User: The target is the transcriptional repressor NrdR from Prochlorococcus.

Target sequence: MQCPTCQNTDSRVLESRSADTGKSVRRRRECLNCSFRFTTYERVETMPISVLKKDGSRELFNKDKLVTGISRACEKTTFSREAIIDFVDSIESQIIQDSNKDIKSSQIGELILKGLRKENEVAYIRYASVYRKFNGVKDFVSTLESLKGSSKNELASIL

Starting nanobody, numbered sequentially: EVQLVESGGGVVQPGGSLRLSCAASGSIDDILLSAWYRQAPGKQRELVALIIIDGEIDSADSVKGRFTISRVNAKDTVYLQMNSLRPEDTALYYCYMVVVRRGKIEKYWGQGTLVTVSS

Backbone model:
Amino acid sequence: MQCPTCQNTDSRVLESRSADTGKSVRRRRECLNCSFRFTTYERVETMPISVLKKDGSRELFNKDKLVTGISRACEKTTFSREAIIDFVDSIESQIIQDSNKDIKSSQIGELILKGLRKENEVAYIRYASVYRKFNGVKDFVSTLESLKGSSKNELASIL
Amino acid sequence: EVQLVESGGGVVQPGGSLRLSCAASGSIDDILLSAWYRQAPGKQRELVALIIIDGEIDSADSVKGRFTISRVNAKDTVYLQMNSLRPEDTALYYCYMVVVRRGKIEKYWGQGTLVTVSS
Repeated sequence: MQCPTCQNTDSRVLESRSADTGKSVRRRRECLNCSFRFTTYERVETMPISVLKKDGSRELFNKDKLVTGISRACEKTTFSREAIIDFVDSIESQIIQDSNKDIKSSQIGELILKGLRKENEVAYIRYASVYRKFNGVKDFVSTLESLKGSSKNELASIL
Repeated sequence: EVQLVESGGGVVQPGGSLRLSCAASGSIDDILLSAWYRQAPGKQRELVALIIIDGEIDSADSVKGRFTISRVNAKDTVYLQMNSLRPEDTALYYCYMVVVRRGKIEKYWGQGTLVTVSS
């Protein structure tokens, strides 16, 4: 680590402590040439996830954007904000494992829909209706019928 | 609990008109699908018309051009305008809704309203 004063690369660590909720290490260093003391931060280098959009442009994967979009679809549901954040974290982890940090936006949408169908069917149908074109009324009805809804006031057979 | 309350049934002459209404009572977060079904004596219940959350509709061929489904979201109410009524339209008409309530998908049927087309 190059000394800010004399540019010597030899220094000793005087103190280390966790910083940024354990995501970095703060180190107090002393230059072995000129005794100047300085602070460094060390963190795991992570490559951002690149998202290829339909128009051919690229953007960085943004968890907050996904949380916001899913939260909008999940209004008036039992799918809590904490559960949405955990769900998006799982999507991010799956992207890192499977796509080596490069993914199409359509693939993210497919992962979200697949996961939502498993986690919360109301969130699924709402998200799909906002962010996915159903292929007509029949597609919507078929999708809705495939969900595990319950009948509450069935007509009783009377005799 | 949610209940669907139909109204507007009655006796009408051939060629006449009726307007059915179905109001959901109780707390509903959203209506995903609303439909009217009918059942004539000795026949199976059949779909008459439906409307989905985005406003798209579908209806049975036997009623196209004569019956129009519509809704008023602020009132949780769906309507069926029935024009040019025929004797074969005589049936018990049921309201059906698929809703979101307390974060779950729930399906409800009304008890029915009778439509009789006769002179």

Reply: All structures and outcomes here are computed predictions, untested by experiment.

User: The first design is D30Y+L50M+I52E+V98F. On the target, Asp30 forms a salt bridge with Arg126, Leu50 contacts Val137 and Val141, Ile52 contacts Val137 and Phe140, and Val98 meets Leu144. What happens?

Reply: Computed binding goes down sharply, leaving no reliable pose. Placing charged Glu52 against hydrophobic target residues may contribute, though any edit could be responsible.

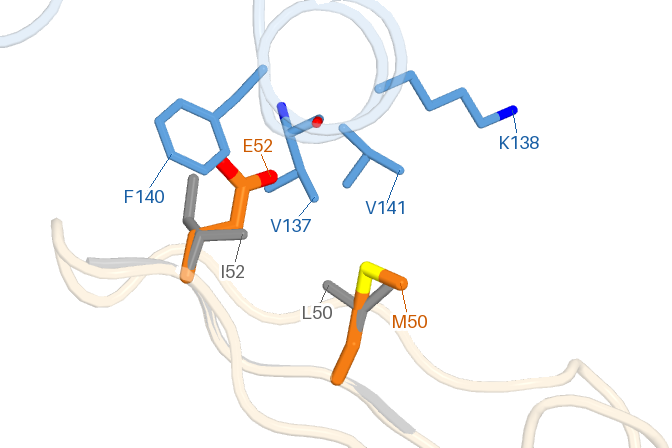
I52E and L50M overlaid on the starting pose near target Val137, Phe140 and Val141, with old side chains gray, new ones orange and target residues blue. Dashes in these pictures mark polar contacts in a single prediction; a bond that most other predictions lack is treated as absent in the text.

User: What about V100I+K107G? In CDR3, Val100 contacts target Val122, while Lys107 meets Gly149 and makes backbone hydrogen bonds with Ser150 and Lys152.

Reply: The pair is predicted to be beneficial and becomes the reference. Ile100 additionally reaches Arg126, Gly107 only grazes Ser151 and Leu155, and binder Leu33 and Tyr37 pick up target Ile158. Extra hydrophobic reach or a more flexible loop could explain it.

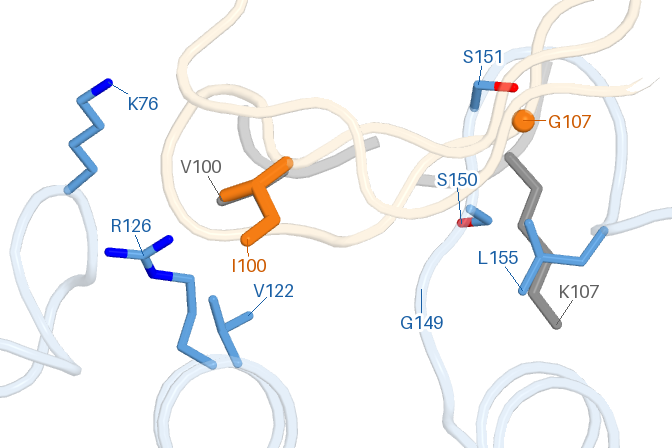
V100I and K107G with target Val122, Arg126, Ser151 and Leu155.

User: And D30H+L50M? Asp30 pairs with target Arg126, and Leu50 rests on Val137.

Reply: This is predicted to be neutral, so the reference stays. His30 lies against Arg126 and hydrogen-bonds to the Glu75 backbone, while Met50 adds Ile158. The salt bridge seems replaceable, unless the edits offset each other.

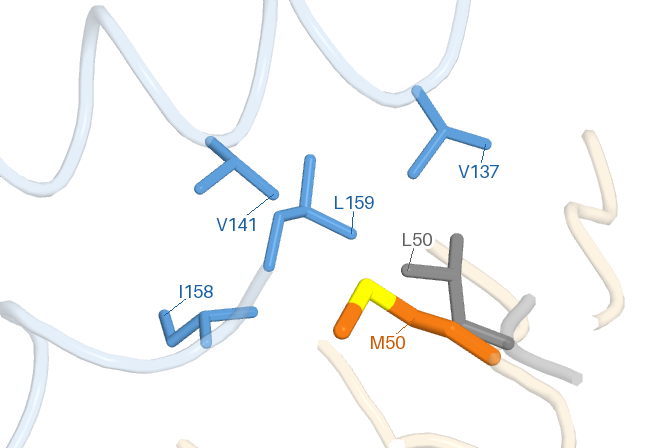
L50M with target Val137, Val141 and Ile158.

User: How does Y96W+G103N fare? Tyr96 contacts target Ala156 and hydrogen-bonds to its backbone, while Gly103 brushes Thr78 and Val122.

Reply: Computed binding goes up, making this the reference. Trp96 sits against Ser151, Glu154 and Leu155, and Asn103 hydrogen-bonds to Thr78. Binder Trp109 gains a hydrogen bond to Glu154, and Leu50 takes over Ile158 from Leu33 and Tyr37. The broader ring and new polar contacts may both help.

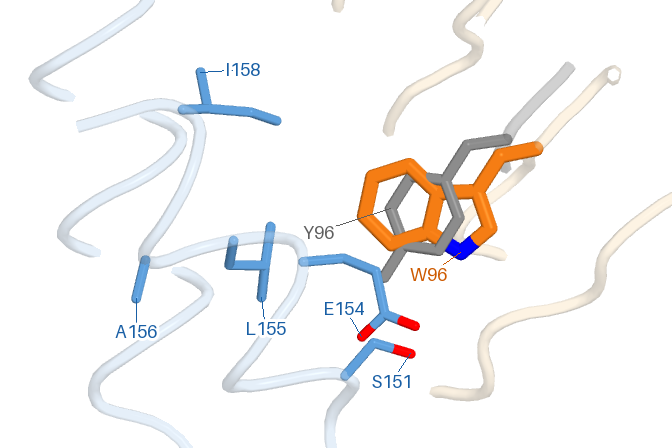
Y96W with target Ser151, Glu154, Leu155 and Ala156.

User: Next is I57F+I105V. Ile57 grazes target Val137, and Ile105 lightly touches Glu121, Val122, Ile125, Leu147, Gly149 and Ser150.

Reply: These edits are predicted to be deleterious. Phe57 still only grazes Val137, and Val105 keeps just Glu121 and Leu147, although binder Gly107 gains a backbone hydrogen bond to Ser151. Valine may be too short here.

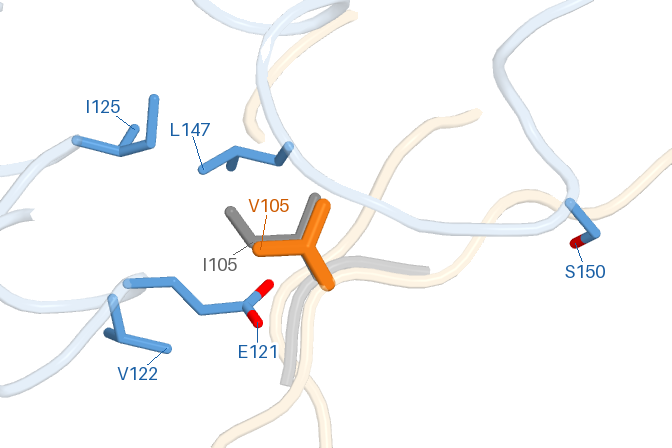
I105V with target Glu121, Val122, Ile125 and Leu147.

User: What does D30W+L32M do? In CDR1, Asp30 pairs with target Arg126, and Leu32 leans on Ile125.

Reply: Predicted binding goes down. Trp30 spreads over Glu75, Lys76, Thr77 and Arg126, Met32 keeps Ile125, and binder Trp96 loses Ser151. The added surface may not repay the lost salt bridge, or methionine may fit less well.

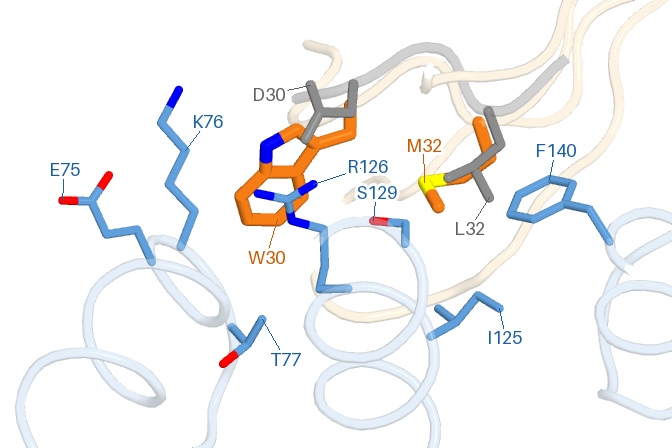
D30W and L32M with target Glu75, Lys76, Thr77, Ile125 and Arg126.

User: And D30E+G107L? Asp30 has its bridge to target Arg126, and Gly107 skims Ser151.

Reply: The combination is predicted to be deleterious. Glu30 preserves the bridge and Leu107 meets Lys152, but binder Leu33 loses Leu144, Trp96 loses Ser151, and Trp109 loses its hydrogen bond to Glu154. Bulk at 107 plausibly displaces its neighbors.

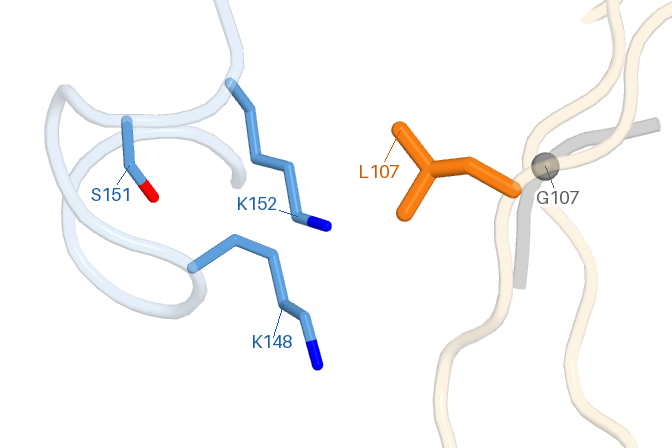
G107L with target Lys148, Ser151 and Lys152.

User: What about L33R+I53Y, where Leu33 contacts target Leu144 and Ile53 contacts Phe140?

Reply: Computed binding goes down steeply, and no dependable complex emerges. Arginine brings charge to a hydrophobic surface and tyrosine adds bulk, so either could disrupt packing.

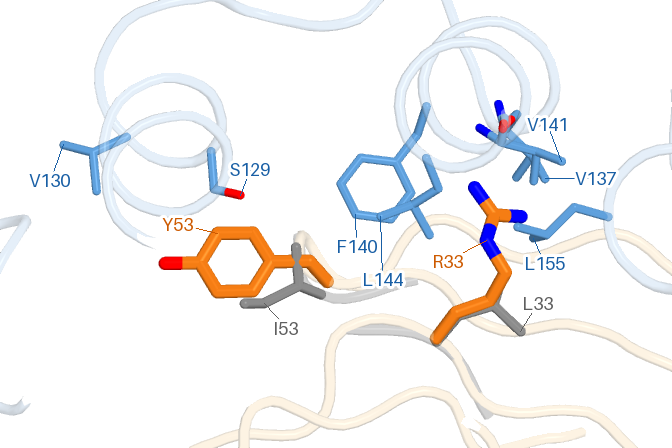
L33R and I53Y placed on the reference pose near target Phe140 and Leu144.

User: Then D29Q+I52E? Asp29 just reaches target Lys76, and Ile52 lies against Val137 and Phe140.

Reply: This is predicted to be strongly deleterious, with no trustworthy pose. Both designs containing Glu52 fare this way, suggesting that this nonpolar patch tolerates a carboxylate poorly, though neither isolates the edit.

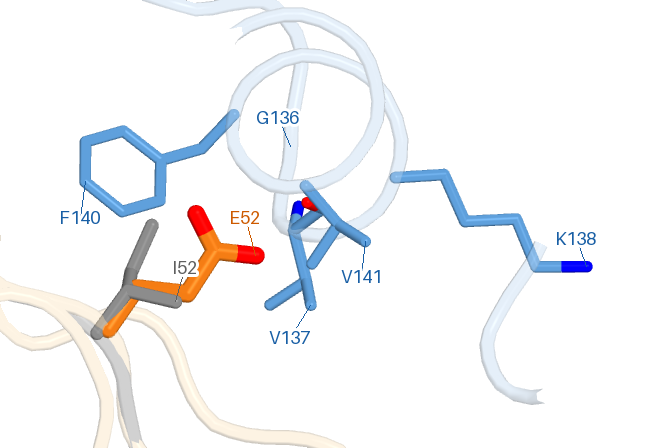
I52E superimposed on the reference pose near target Val137 and Phe140.

User: How about I53V+D58P+N103R+I105R? Ile53 contacts target Phe140, Asp58 contacts Val137, Asn103 hydrogen-bonds to Thr78, and Ile105 brushes Val122, Ile125, Leu147 and their neighbors.

Reply: Predicted binding goes down a long way, and the pose is uncertain. Two arginines may suit this partly hydrophobic region badly, or proline may distort CDR2.

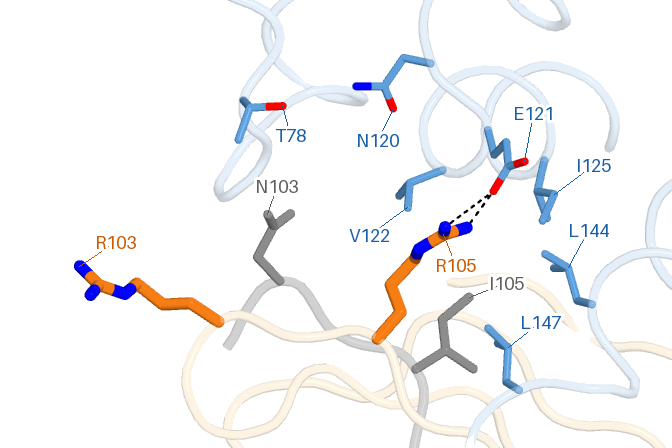
N103R and I105R with target Thr78, Val122, Ile125 and Leu147.

User: What comes of E56T+I57M? Both old CDR2 residues graze target Val137, and Glu56 also skims Gly136.

Reply: The change is predicted to be neutral, leaving the reference in place. Thr56 sits closer against Val137, while Met57 remains marginal. These positions appear peripheral.

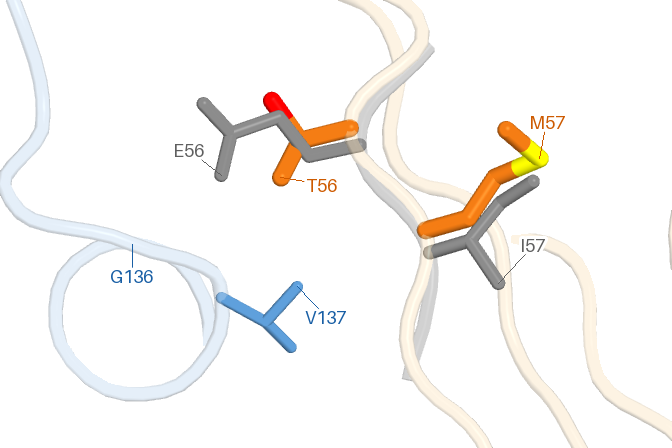
E56T and I57M with target Gly136 and Val137.

User: And D30M+I52P+E56S+D58E? Asp30 pairs with target Arg126, Ile52 covers Val137 and Phe140, Glu56 skims Gly136 and Val137, and Asp58 contacts Val137.

Reply: Together they are predicted to be beneficial and become the reference. Met30 rests against Arg126 without a salt bridge, and the other three keep their partners. Binder Ile53 gains Ser129, while Ile105 settles against Leu147 and makes a backbone hydrogen bond with Ser150. Proline may shape CDR2 favorably while staying nonpolar, but no single edit can be credited.

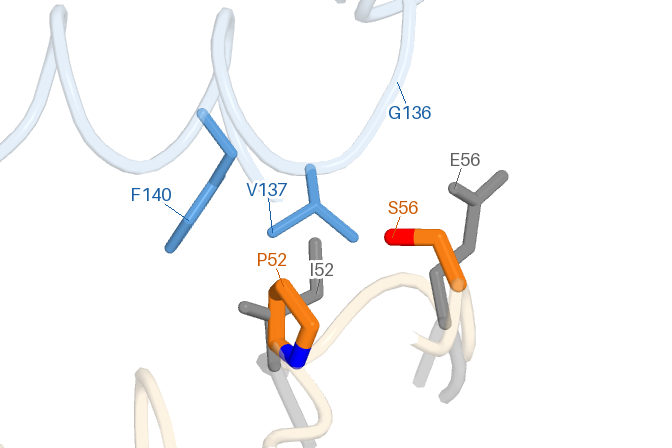
I52P and E56S with target Gly136, Val137 and Phe140.

User: What about M30D+S56I+E58L+W96Q? Met30 contacts target Arg126, Ser56 skims Gly136 and Val137, Glu58 meets Val137, and Trp96 covers Ser151, Glu154 and Leu155.

Reply: Computed binding goes down heavily, with no credible pose. Earlier references accommodate Asp30, so losing the broad Trp96 ring seems a likelier cause, though the CDR2 edits could matter too.

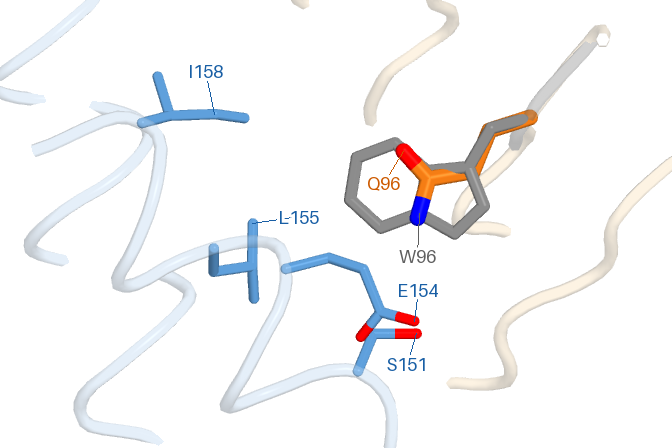
W96Q overlaid on the reference pose near target Ser151, Glu154 and Leu155.

User: Next is D29G+I57T+V98I+I100L. Asp29 grazes target Lys76 and Arg126, Ile57 grazes Val137, Val98 brushes Leu144 and Ser151, and Ile100 contacts Val122 and Arg126.

Reply: The set is predicted to be highly deleterious and yields no reliable pose. The earlier contacts don't explain so large a loss, although CDR3 may be sensitive to side-chain shape.

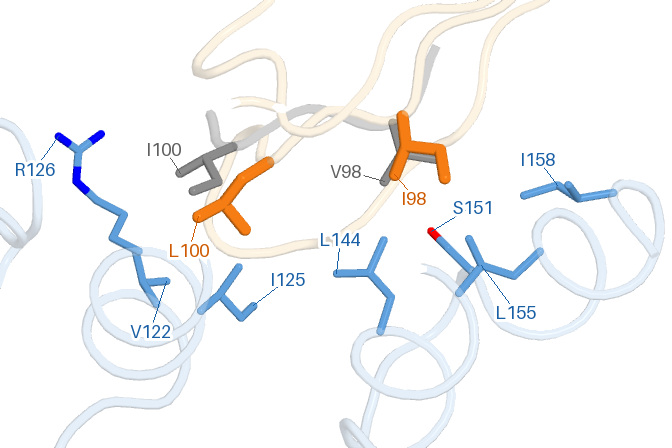
V98I and I100L with target Val122, Arg126, Leu144 and Ser151.

User: And L32V+N103H? Leu32 contacts target Ile125 and Leu144, while Asn103 hydrogen-bonds to Thr78 and touches Val122.

Reply: Predicted binding goes down markedly, without a well-defined complex. Valine may fall short of the hydrophobic surface, and histidine may not reproduce the hydrogen bond.

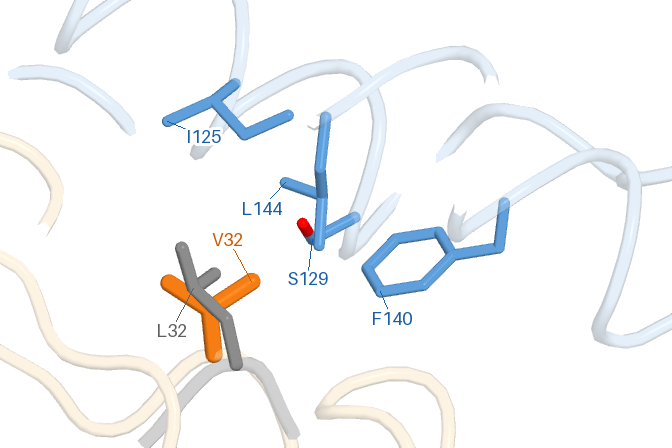
L32V with target Ile125, Phe140 and Leu144.

User: Which design is best overall?

Reply: The one carrying D30M+I52P+E56S+D58E+Y96W+V100I+G103N+K107G. Its predicted binding is far better than the starting nanobody's, with moderate confidence in the interface.

Final sequence: EVQLVESGGGVVQPGGSLRLSCAASGSIDMILLSAWYRQAPGKQRELVALIPIDGSIESADSVKGRFTISRVNAKDTVYLQMNSLRPEDTALYYCWMVVIRRNKIEGYWGQGTLVTVSS

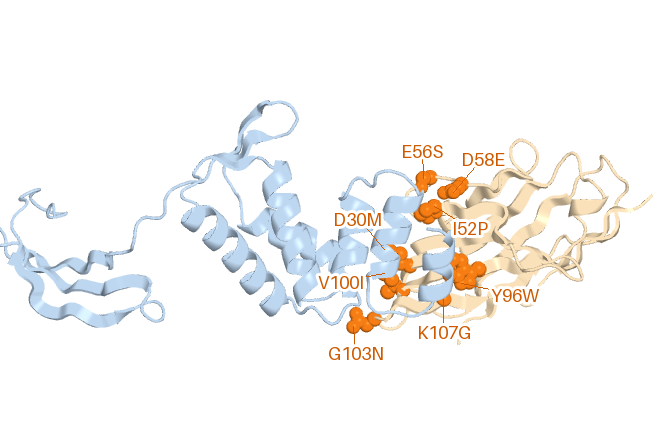
The final complex, with the target pale blue, the binder pale orange and side chains differing from the start as orange spheres.

User: What does this target want from a binder?

Reply: The predictions favor nonpolar side chains along its hydrophobic surface: binder Leu32 on Ile125 and Leu144, Leu50 on Val137 and Ile158, Pro52 on Val137 and Phe140, Ile53 on Phe140, Ile100 on Val122, and Ile105 on Leu147. Target Arg126 accepts packing from Met30 and Ile100 without a salt bridge.

They also favor a broad aromatic at binder position 96 against Ser151, Glu154 and Leu155, with hydrogen bonds from Asn103 to Thr78 and Trp109 to Glu154. Gly107 lets the binder backbone lie close to target Ser150 and Ser151.

They disfavor charge at binder positions 33, 52 and 105, shorter side chains at 32 and 105, and bulk at 107. Because every design combines edits, these preferences remain inferences.